# Changes to a nanobody against a TIGR00153 family protein

The target, a TIGR00153 family protein from Magnetospira sp.: MLVSVQCSSQVPDLFVALFDGNSKAVEEVRDRIFALEEEADKVKEEMRSHLPKSLLMPVNRGDLLDLLHMQDEIAGVSQDIAGFLMTRTMPPVEELKAPLIALAQKCADTCAKAGEIVALLDELVEVGFGGGEADNVHQMVHELSKIESETDRLAIEAVKVLFANEDKMGPVDVVFWNELIKWTSNLGDNAEHVGNRLLLLIAR

The starting binder, a 116-residue nanobody: EVKLVESGGGLVQPGGSLRLSCAASGSISSLLAVGWYRQTPGKQRDLVADITVRGLKFYGDSVKGRFTISRDNTKNTVYLQMNSLKPEDTAVYYCYGKAISLTAYWGQGTQVTVSS

Computed backbone of the complex, before any changes:
Amino acid sequence: MLVSVQCSSQVPDLFVALFDGNSKAVEEVRDRIFALEEEADKVKEEMRSHLPKSLLMPVNRGDLLDLLHMQDEIAGVSQDIAGFLMTRTMPPVEELKAPLIALAQKCADTCAKAGEIVALLDELVEVGFGGGEADNVHQMVHELSKIESETDRLAIEAVKVLFANEDKMGPVDVVFWNELIKWTSNLGDNAEHVGNRLLLLIAR
Amino acid sequence: EVKLVESGGGLVQPGGSLRLSCAASGSISSLLAVGWYRQTPGKQRDLVADITVRGLKFYGDSVKGRFTISRDNTKNTVYLQMNSLKPEDTAVYYCYGKAISLTAYWGQGTQVTVSS
């Protein structure tokens, strides 16, 4: 999860570089995201080879593989965002700068919260599930859900700004920005899915 | 919270070498990344190098091939080996770390001056 969180944390920087018109910086951040995604894929394969090592308590193998897949999706979506910017030269639309960066940052925060919950799970394996520790995980998943709800609001706001400024761009540009907003919002959705899966593991 | 303290800066002639050290008060293995930024007066901080928890290294274009980042988790220390130094490498070098919460920690900075 740590590598996936690091990968998604670069998306705000990618958008800052895009809106600054600094094509060199966009390429540098993109290459960093690609390298981090490759490392996340290696971590996933390493964990599949040593499944009991990552969690000290016996858990359902199917649930662990689902969790690994969800974590890999966060890195994969981050890579897709960076790769999508390679497919078309997009002139920046100044009105989109603040909404899109705010969305990207909040989505990165959602991923970071999910990473914190996964780290707490490692501690819970030593003492078992239940009591105050389970209540802590429930509280953190609740907080994660609140952050993710803010990403939904920011995504809607970004779409509103996009359509309010559609006369400044061609229809293909509108589609491109809309897809970028959707891909960015998926980071938050995937992070929330990780948290919800962790609750199911605790409920056993 | 992590407290970062740099050392090893100084004055060096062009073509010379320096090794910067950054000592951490907490475990650097718990940080997403640790590394170095540098700043000349009136400019924004630029990435020099960083290293991830998994050992993946990133360098700024102007230092690739000349600088090497490494870390020693048992000493909680990050190193920057700077070779073939140029006058344009003159800057204040800051150690930085990023926590899983995305909180950034910064050192106080150490001056590196490259002049004949």
């Amino acid at each position: 999860m740590l590598v996936s969180v690091q990968c998604s944390s670069q998306v705000p920087d990618l958008f800052v570089a895009l809106f600054d018109g600094n094509s060199k910086a966009v390429e540098e951040v993109r290459d960093r995201i690609f390298a981090l995604e490759e490392e996340a894929d290696k971590v996933k394969e390493e964990m599949r080879s040593h499944l009991p090592k990552s969690l000290l308590m016996p858990v359902n193998r199917g649930d662990l593989l689902d969790l690994l897949h969800m974590q890999d999706e966060i890195a994969g979506v981050s890579q897709d965002i960076a790769g999508f910017l390679m497919t078309r030269t997009m002139p920046p639309v100044e009105e989109l700068k603040a909404p899109l960066i705010a969305l990207a940052q909040k989505c990165a925060d959602t991923c970071a919260k999910a990473g914190e919950i996964v780290a707490l799970l490692d501690e819970l394996v030593e003492v078992g599930f239940g009591g105050g520790e389970a209540d802590n995980v429930h509280q953190m998943v609740h907080e994660l859900s609140k952050i993710e709800s803010e990403t939904d609001r920011l995504a809607i706001e970004a779409v509103k700004v996009l359509f309010a400024n559609e006369d400044k761009m061609g229809p293909v540009d509108v589609v491109f920005w809309n897809e970028l907003i959707k891909w960015t919002s998926n980071l938050g959705d995937n992070a929330e899915h990780v948290g919800n899966r962790l609750l199911l593991l605790i409920a056993r | 919270e992590v407290k970062l303290v740099e050392s090893g800066g100084g004055l060096v002639q062009p073509g010379g070498s320096l090794r910067l050290s950054c000592a951490a008060s907490g475990s650097i293995s718990s940080l997403l990344a640790v590394g170095w930024y540098r700043q000349t007066p009136g400019k924004q901080r630029d990435l020099v190098a960083d290293i991830t928890v998994r050992g993946l290294k990133f360098y700024g274009d102007s230092v690739k091939g000349r600088f090497t980042i490494s870390r020693d988790n048992t000493k909680n220390t990050v190193y920057l080996q700077m070779n073939s130094l140029k006058p344009e490498d003159t800057a204040v070098y800051y150690c930085y770390g990023k926590a899983i919460s995305l909180t950034a920690y910064w050192g106080q900075g150490t001056q590196v001056t490259v002049s004949s």

The site lay on target helices, mixing hydrophobic residues (L2, V3, A35, L36, V43, A108, A112) with polar and charged ones (Q6, S9, R32, E39, E46, E116). The binder met it through L32 in CDR1; D50, T52, R54, L56 and F58 in CDR2; I100 and L102 in CDR3; and framework D61. Numbering runs sequentially along each chain, without an antibody scheme.

All structures here were computed, and every statement about binding is a prediction from a modeled interface, not a measurement. Each variant was built on and compared with the current lead, initially the starting binder.

1. I100E was predicted to be very harmful. The binder's I100 had rested against target L2, G115 and E116, and with glutamate the model found no reliable complex. The change probably cost a hydrophobic contact while bringing a negative charge close to target E116.

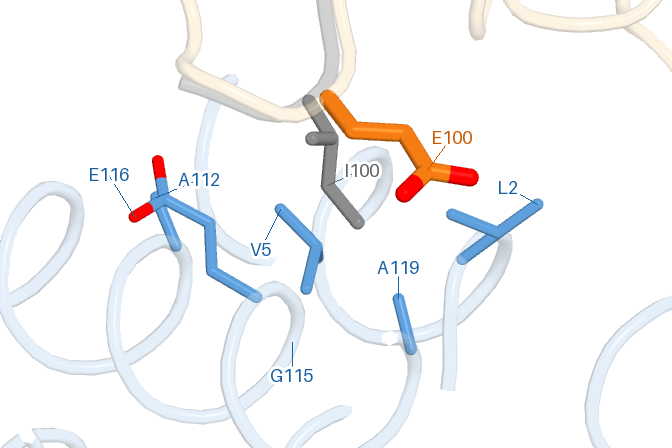
I100E (old side chain gray, new orange) laid onto the earlier pose near target L2, G115 and E116 (blue). The close-ups each come from a single predicted structure, whose polar contacts are dashed; some don't hold up in repeat predictions, and the text doesn't count them.

2. R54G with L56D left the binder far less likely to bind, by the model. Binder R54 had lain against target V3, E39 and V43, forming salt bridges to E39 and E46, while binder L56 covered target A35 and L36. No dependable pose remained. Glycine removes the reach and charge, and aspartate suits a hydrophobic patch poorly, so either could have been responsible.

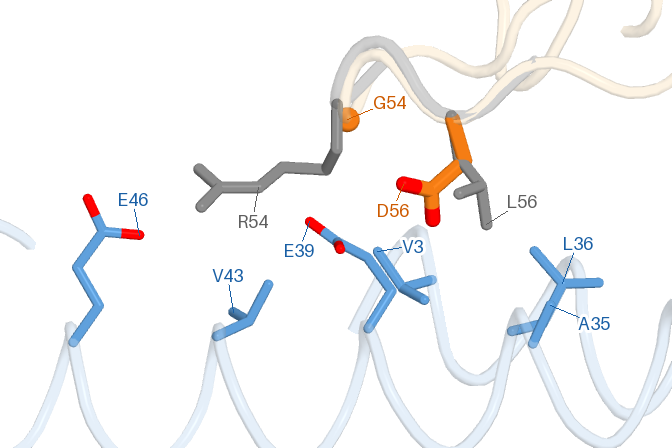
R54G and L56D laid onto the earlier pose, with target A35, L36, E39 and E46.

3. L102V was predicted to do great harm. The binder's leucine had nestled against target S9, A108 and A112, whereas the valine variant could not be placed confidently. Valine is also hydrophobic, but may be too short to reach these small residues.

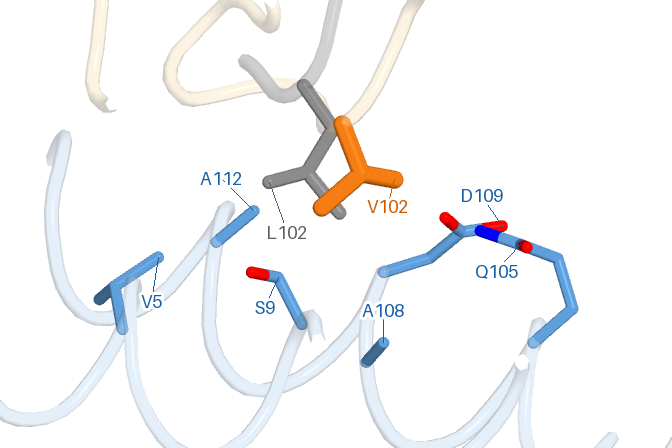
L102V beside target S9, A108 and A112.

4. T52Q with S101N was predicted to be helpful, and this variant became the current lead. Binder T52 had simply touched target Q6; the longer glutamine hydrogen-bonded to it and reached target L36. Position 101 only grazed target A112 and E116, before and after. Elsewhere, binder V53 met target L2 and binder K98 hydrogen-bonded to target Q6 and S9, while the D61 salt bridge to target K24 and the I100 contact with target G115 disappeared. The contacts pointed toward Q52, but the pairing left credit uncertain.

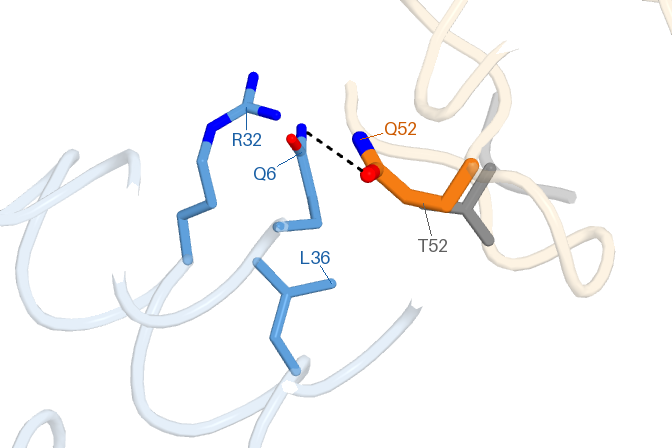
T52Q with target Q6, R32 and L36.

5. With R54Y and L56S, binding became much less likely in the model, which gave no trustworthy pose. Tyrosine could not replace the arginine's salt bridges to target E39 and E46, and serine presumably offered too little hydrophobic surface to target A35.

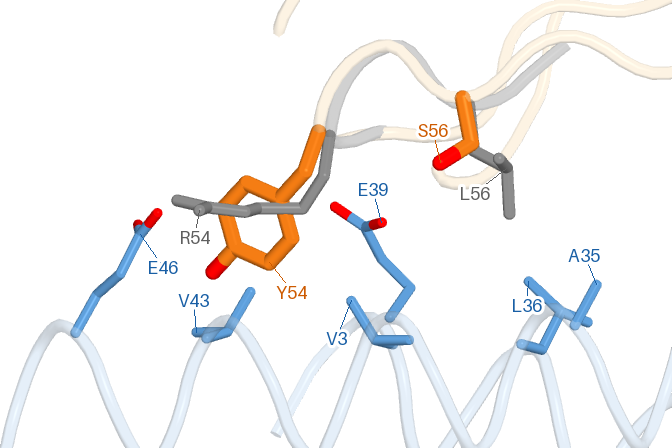
R54Y and L56S near target A35, L36, E39 and E46.

6. R54Y alone was predicted to be harmful. The tyrosine still lay against target V3 and V43 but lost both salt bridges, suggesting that hydrophobic contact supplied only part of arginine's value. The milder setback also implied that L56S had added damage in variant 5.

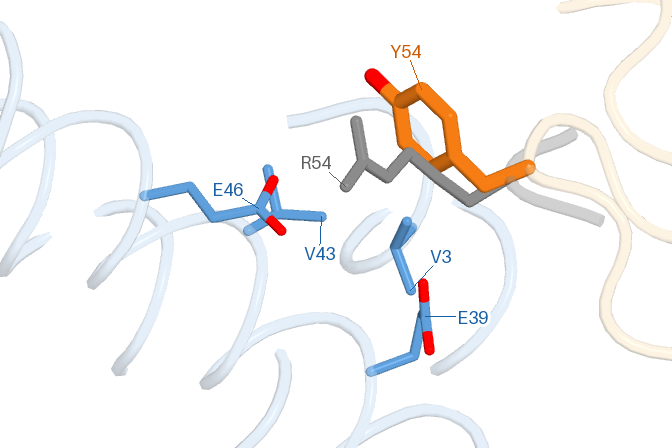
R54Y with target V3, E39, V43 and E46.

7. F58W made the binder more likely to bind, by the model, and joined Q52 and N101 in the current lead. Phenylalanine had contacted target R32, A35 and L36; tryptophan lay against target D31 and R32, where its broad ring plausibly suited the arginine's flat charged group. Binder Q52 gained a hydrogen bond to target R32 while giving up packing against Q6 and L36. Binder V53 reached target V3, and binder L56 regained target L36, so the benefit may have been spread across CDR2.

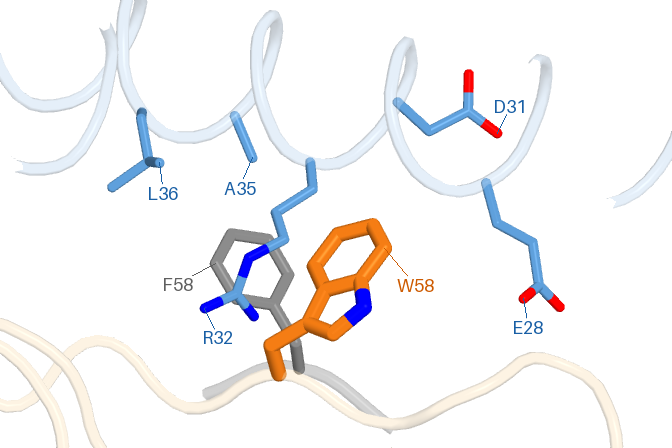
F58W among target D31, R32, A35 and L36.

8. The prediction for I100F with N101E was severe harm. Binder I100 had touched target L2 and E116, N101 had sat at the interface's edge, and the new pair yielded no credible complex. The ring may have been too bulky, or the glutamate repelled by target E116.

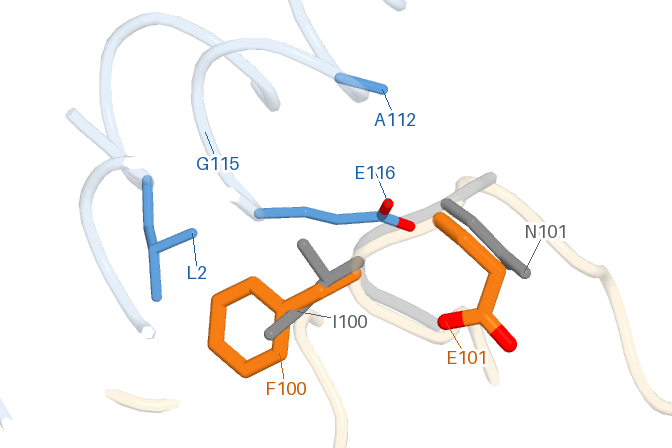
I100F and N101E laid onto the earlier pose, near target L2, A112 and E116.

9. D50K with K98S sharply lowered the modeled likelihood of binding, and no pose could be trusted. Binder D50 had formed a salt bridge with target R32, which lysine would be expected to repel. Serine was probably too short to keep binder K98's hydrogen bonds to target Q6 and S9. The two effects could not be separated.

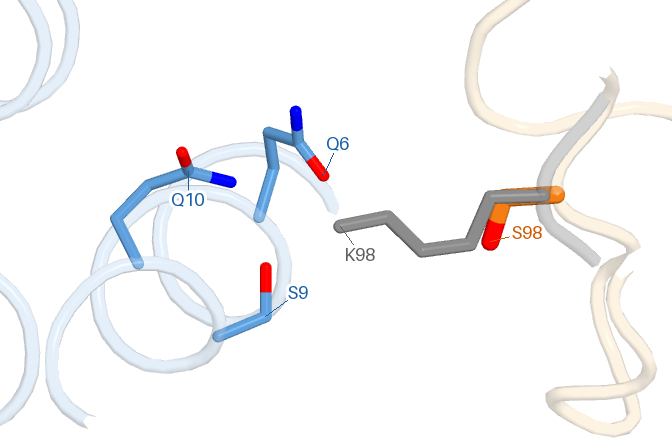
K98S laid onto the earlier pose, with target Q6, S9 and Q10.

10. L102Y was predicted to be highly harmful. The leucine's fit against target S9, A108 and A112 gave way to an unresolved complex. Since smaller valine had also fared badly, this spot seemed to select for size and shape.

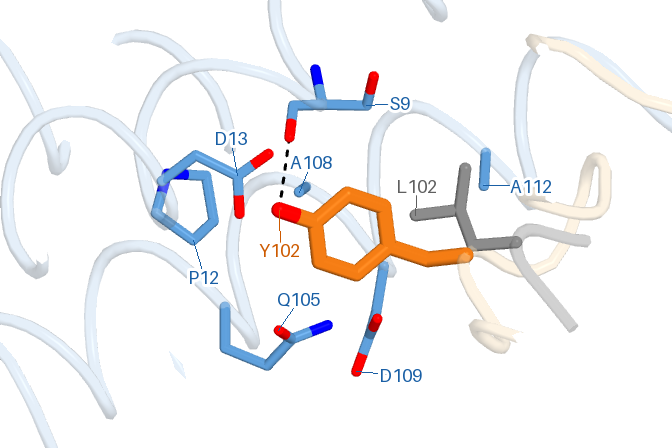
L102Y near target S9, A108 and A112.

11. The variant carrying L32I and L56I was far less likely to bind, by the model. Binder L32 had contacted target L2, and binder L56 target L36; afterward no convincing arrangement emerged. Isoleucine matches leucine's size but branches nearer the backbone, which may have spoiled the fit at either position.

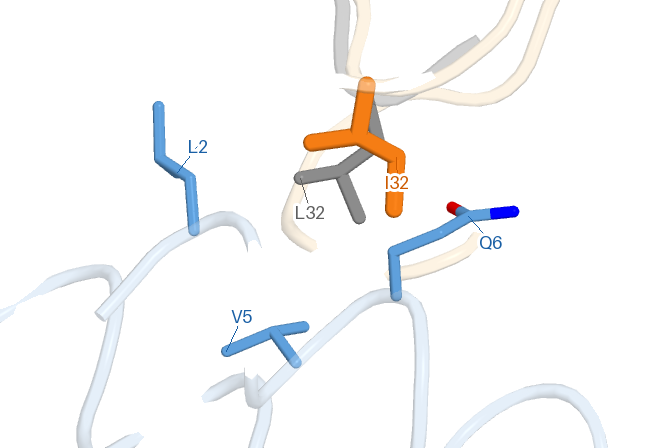
L32I beside target L2, V5 and Q6.

12. R54A with L56A was predicted to be very harmful, again without a reliable pose. Methyl groups could neither pair with target E39 and E46 nor, presumably, cover target V3, V43 and L36 as the longer side chains had.

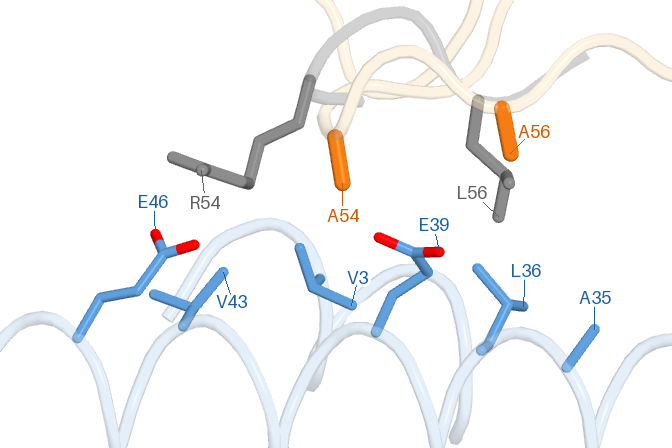
R54A and L56A with target V3, L36, E39, V43 and E46.

13. Q52T and W58F, both reversions, made binding less likely in the model. Threonine touched target Q6 but lost glutamine's hydrogen bonds to Q6 and R32, and phenylalanine returned to target R32, A35 and L36. Binder V53 left target L2 and V3, and binder D61 traded a backbone hydrogen bond to target E28 for its old K24 salt bridge. Restoring that bridge and the I100 contact with target G115 evidently did not compensate.

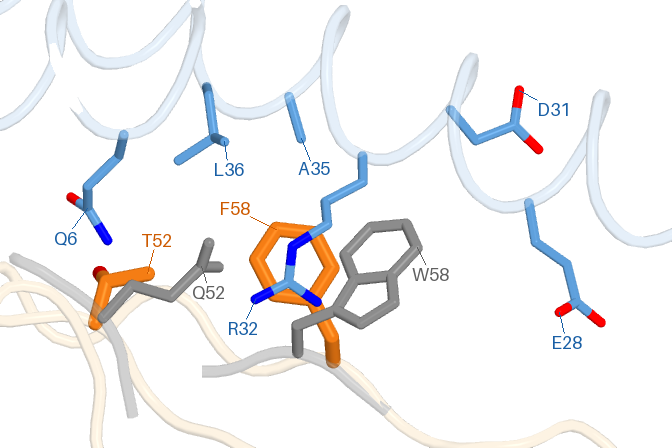
Q52T and W58F with target Q6, D31, R32, A35 and L36.

14. N101L was predicted to be strongly harmful. The binder's asparagine had only brushed target A112 and E116, yet with leucine the model could not settle on a complex. The contacts did not explain this; an effect on CDR3's shape was one possibility.

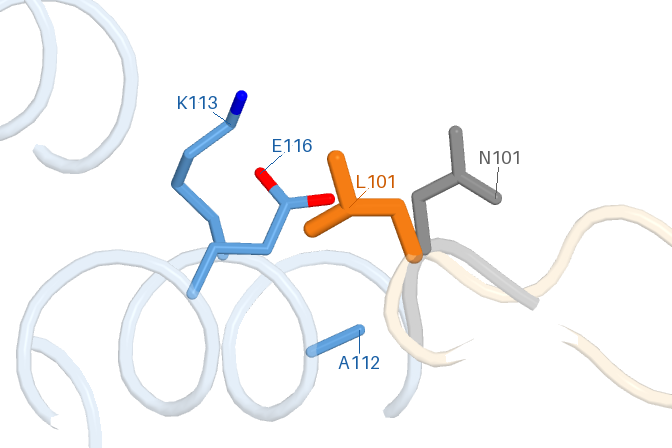
N101L laid onto the earlier pose, near target A112, K113 and E116.

15. V34I with N101S was predicted to be helpful and became the current lead, retaining Q52 and W58. Binder position 34, in CDR1, made no lasting target contact with either residue, and the restored serine skimmed target A112 and E116 as asparagine had. The contacts revealed neither the reason for the gain nor which change produced it.

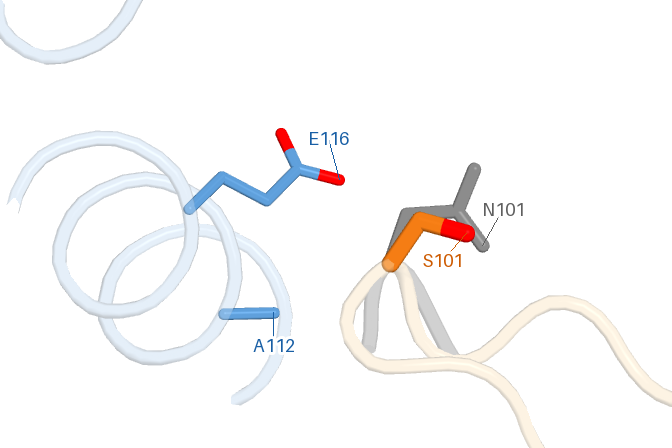
N101S beside target A112 and E116.

16. G55D with K57I was predicted to be harmless but brought no clear gain, so the current lead stayed. Neither CDR2 position held a steady contact with the target before or after, which may explain the tolerance.

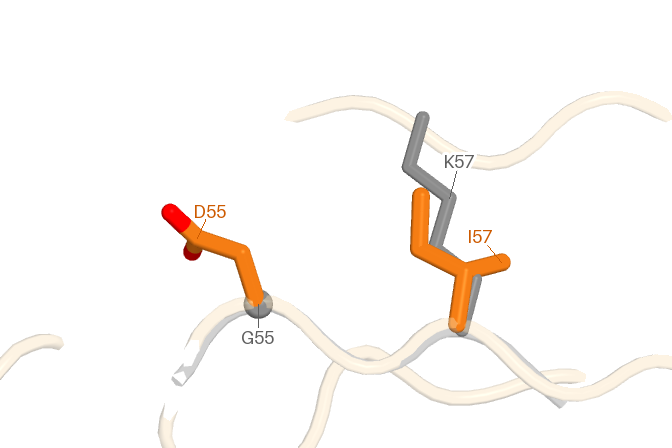
G55D and K57I, with no target residue close enough to draw.

17. R54N made the binder much less likely to bind, by the model. Asparagine touched target V3 and hydrogen-bonded to E39, but lost V43 and both of arginine's salt bridges. Binder Q52 also lost its hydrogen bond to target R32, and binder L56 its contact with target L36. Compared with tyrosine, this short side chain seemed to sacrifice hydrophobic reach as well as charge.

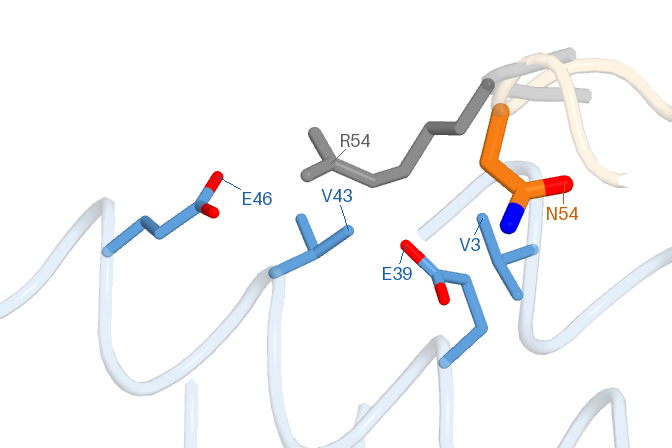
R54N with target V3, E39, V43 and E46.

18. G55D with I100R was predicted to be very harmful and left no dependable pose. Binder G55 had made no steady contact, whereas I100 had leaned on target L2 and E116. Because D55 was tolerated in variant 16, suspicion fell on the arginine, perhaps a poor partner for target L2 despite the nearby glutamate.

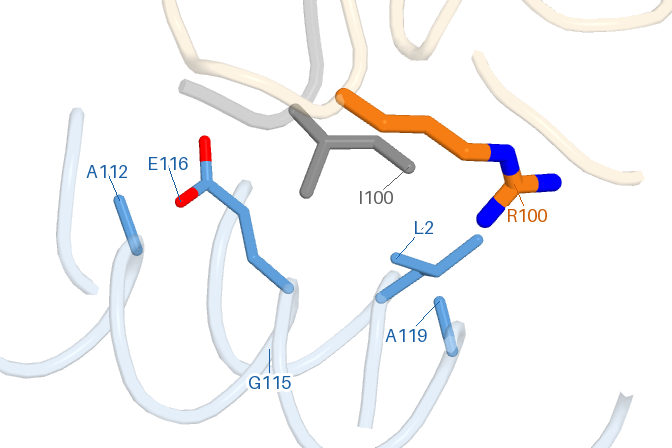
I100R laid onto the earlier pose, near target L2, G115 and E116.

The best design was variant 15, which differed from the start by V34I, T52Q and F58W. By the model it was far more likely to bind than the starting binder, with moderate confidence in its interface.

Its sequence: EVKLVESGGGLVQPGGSLRLSCAASGSISSLLAIGWYRQTPGKQRDLVADIQVRGLKWYGDSVKGRFTISRDNTKNTVYLQMNSLKPEDTAVYYCYGKAISLTAYWGQGTQVTVSS

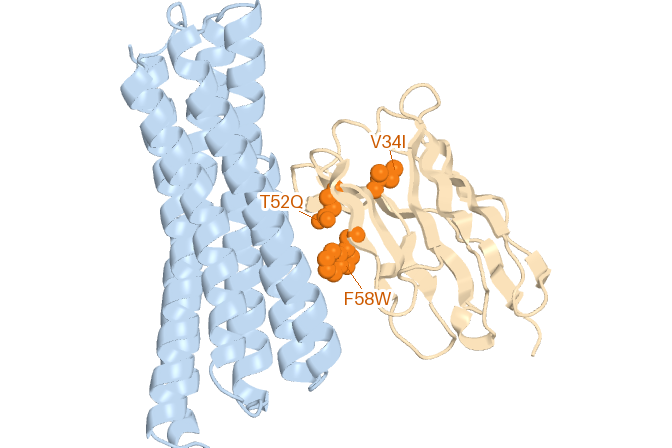
The final complex, with the target pale blue, the binder pale orange and side chains that differ from the start as orange spheres.

Against this target, the predictions favored a long, positive side chain at binder position 54, with arginine crossing target V3 and V43 and pairing with E39 and E46. They favored tryptophan at 58 against target D31 and R32, alongside glutamine at 52 bonding to target Q6 and R32. Closely fitting aliphatic residues were preferred at 100 (isoleucine, against target L2), 102 (leucine, against target S9, A108 and A112) and probably 56 (leucine, against target A35 and L36). Binder L32, D50 and K98 also looked worth keeping, though each was changed only in a pair.

The predictions argued against shortening or neutralizing binder R54, placing charge or a ring at 100, resizing L102, or putting leucine at 101, where small polar residues were accepted.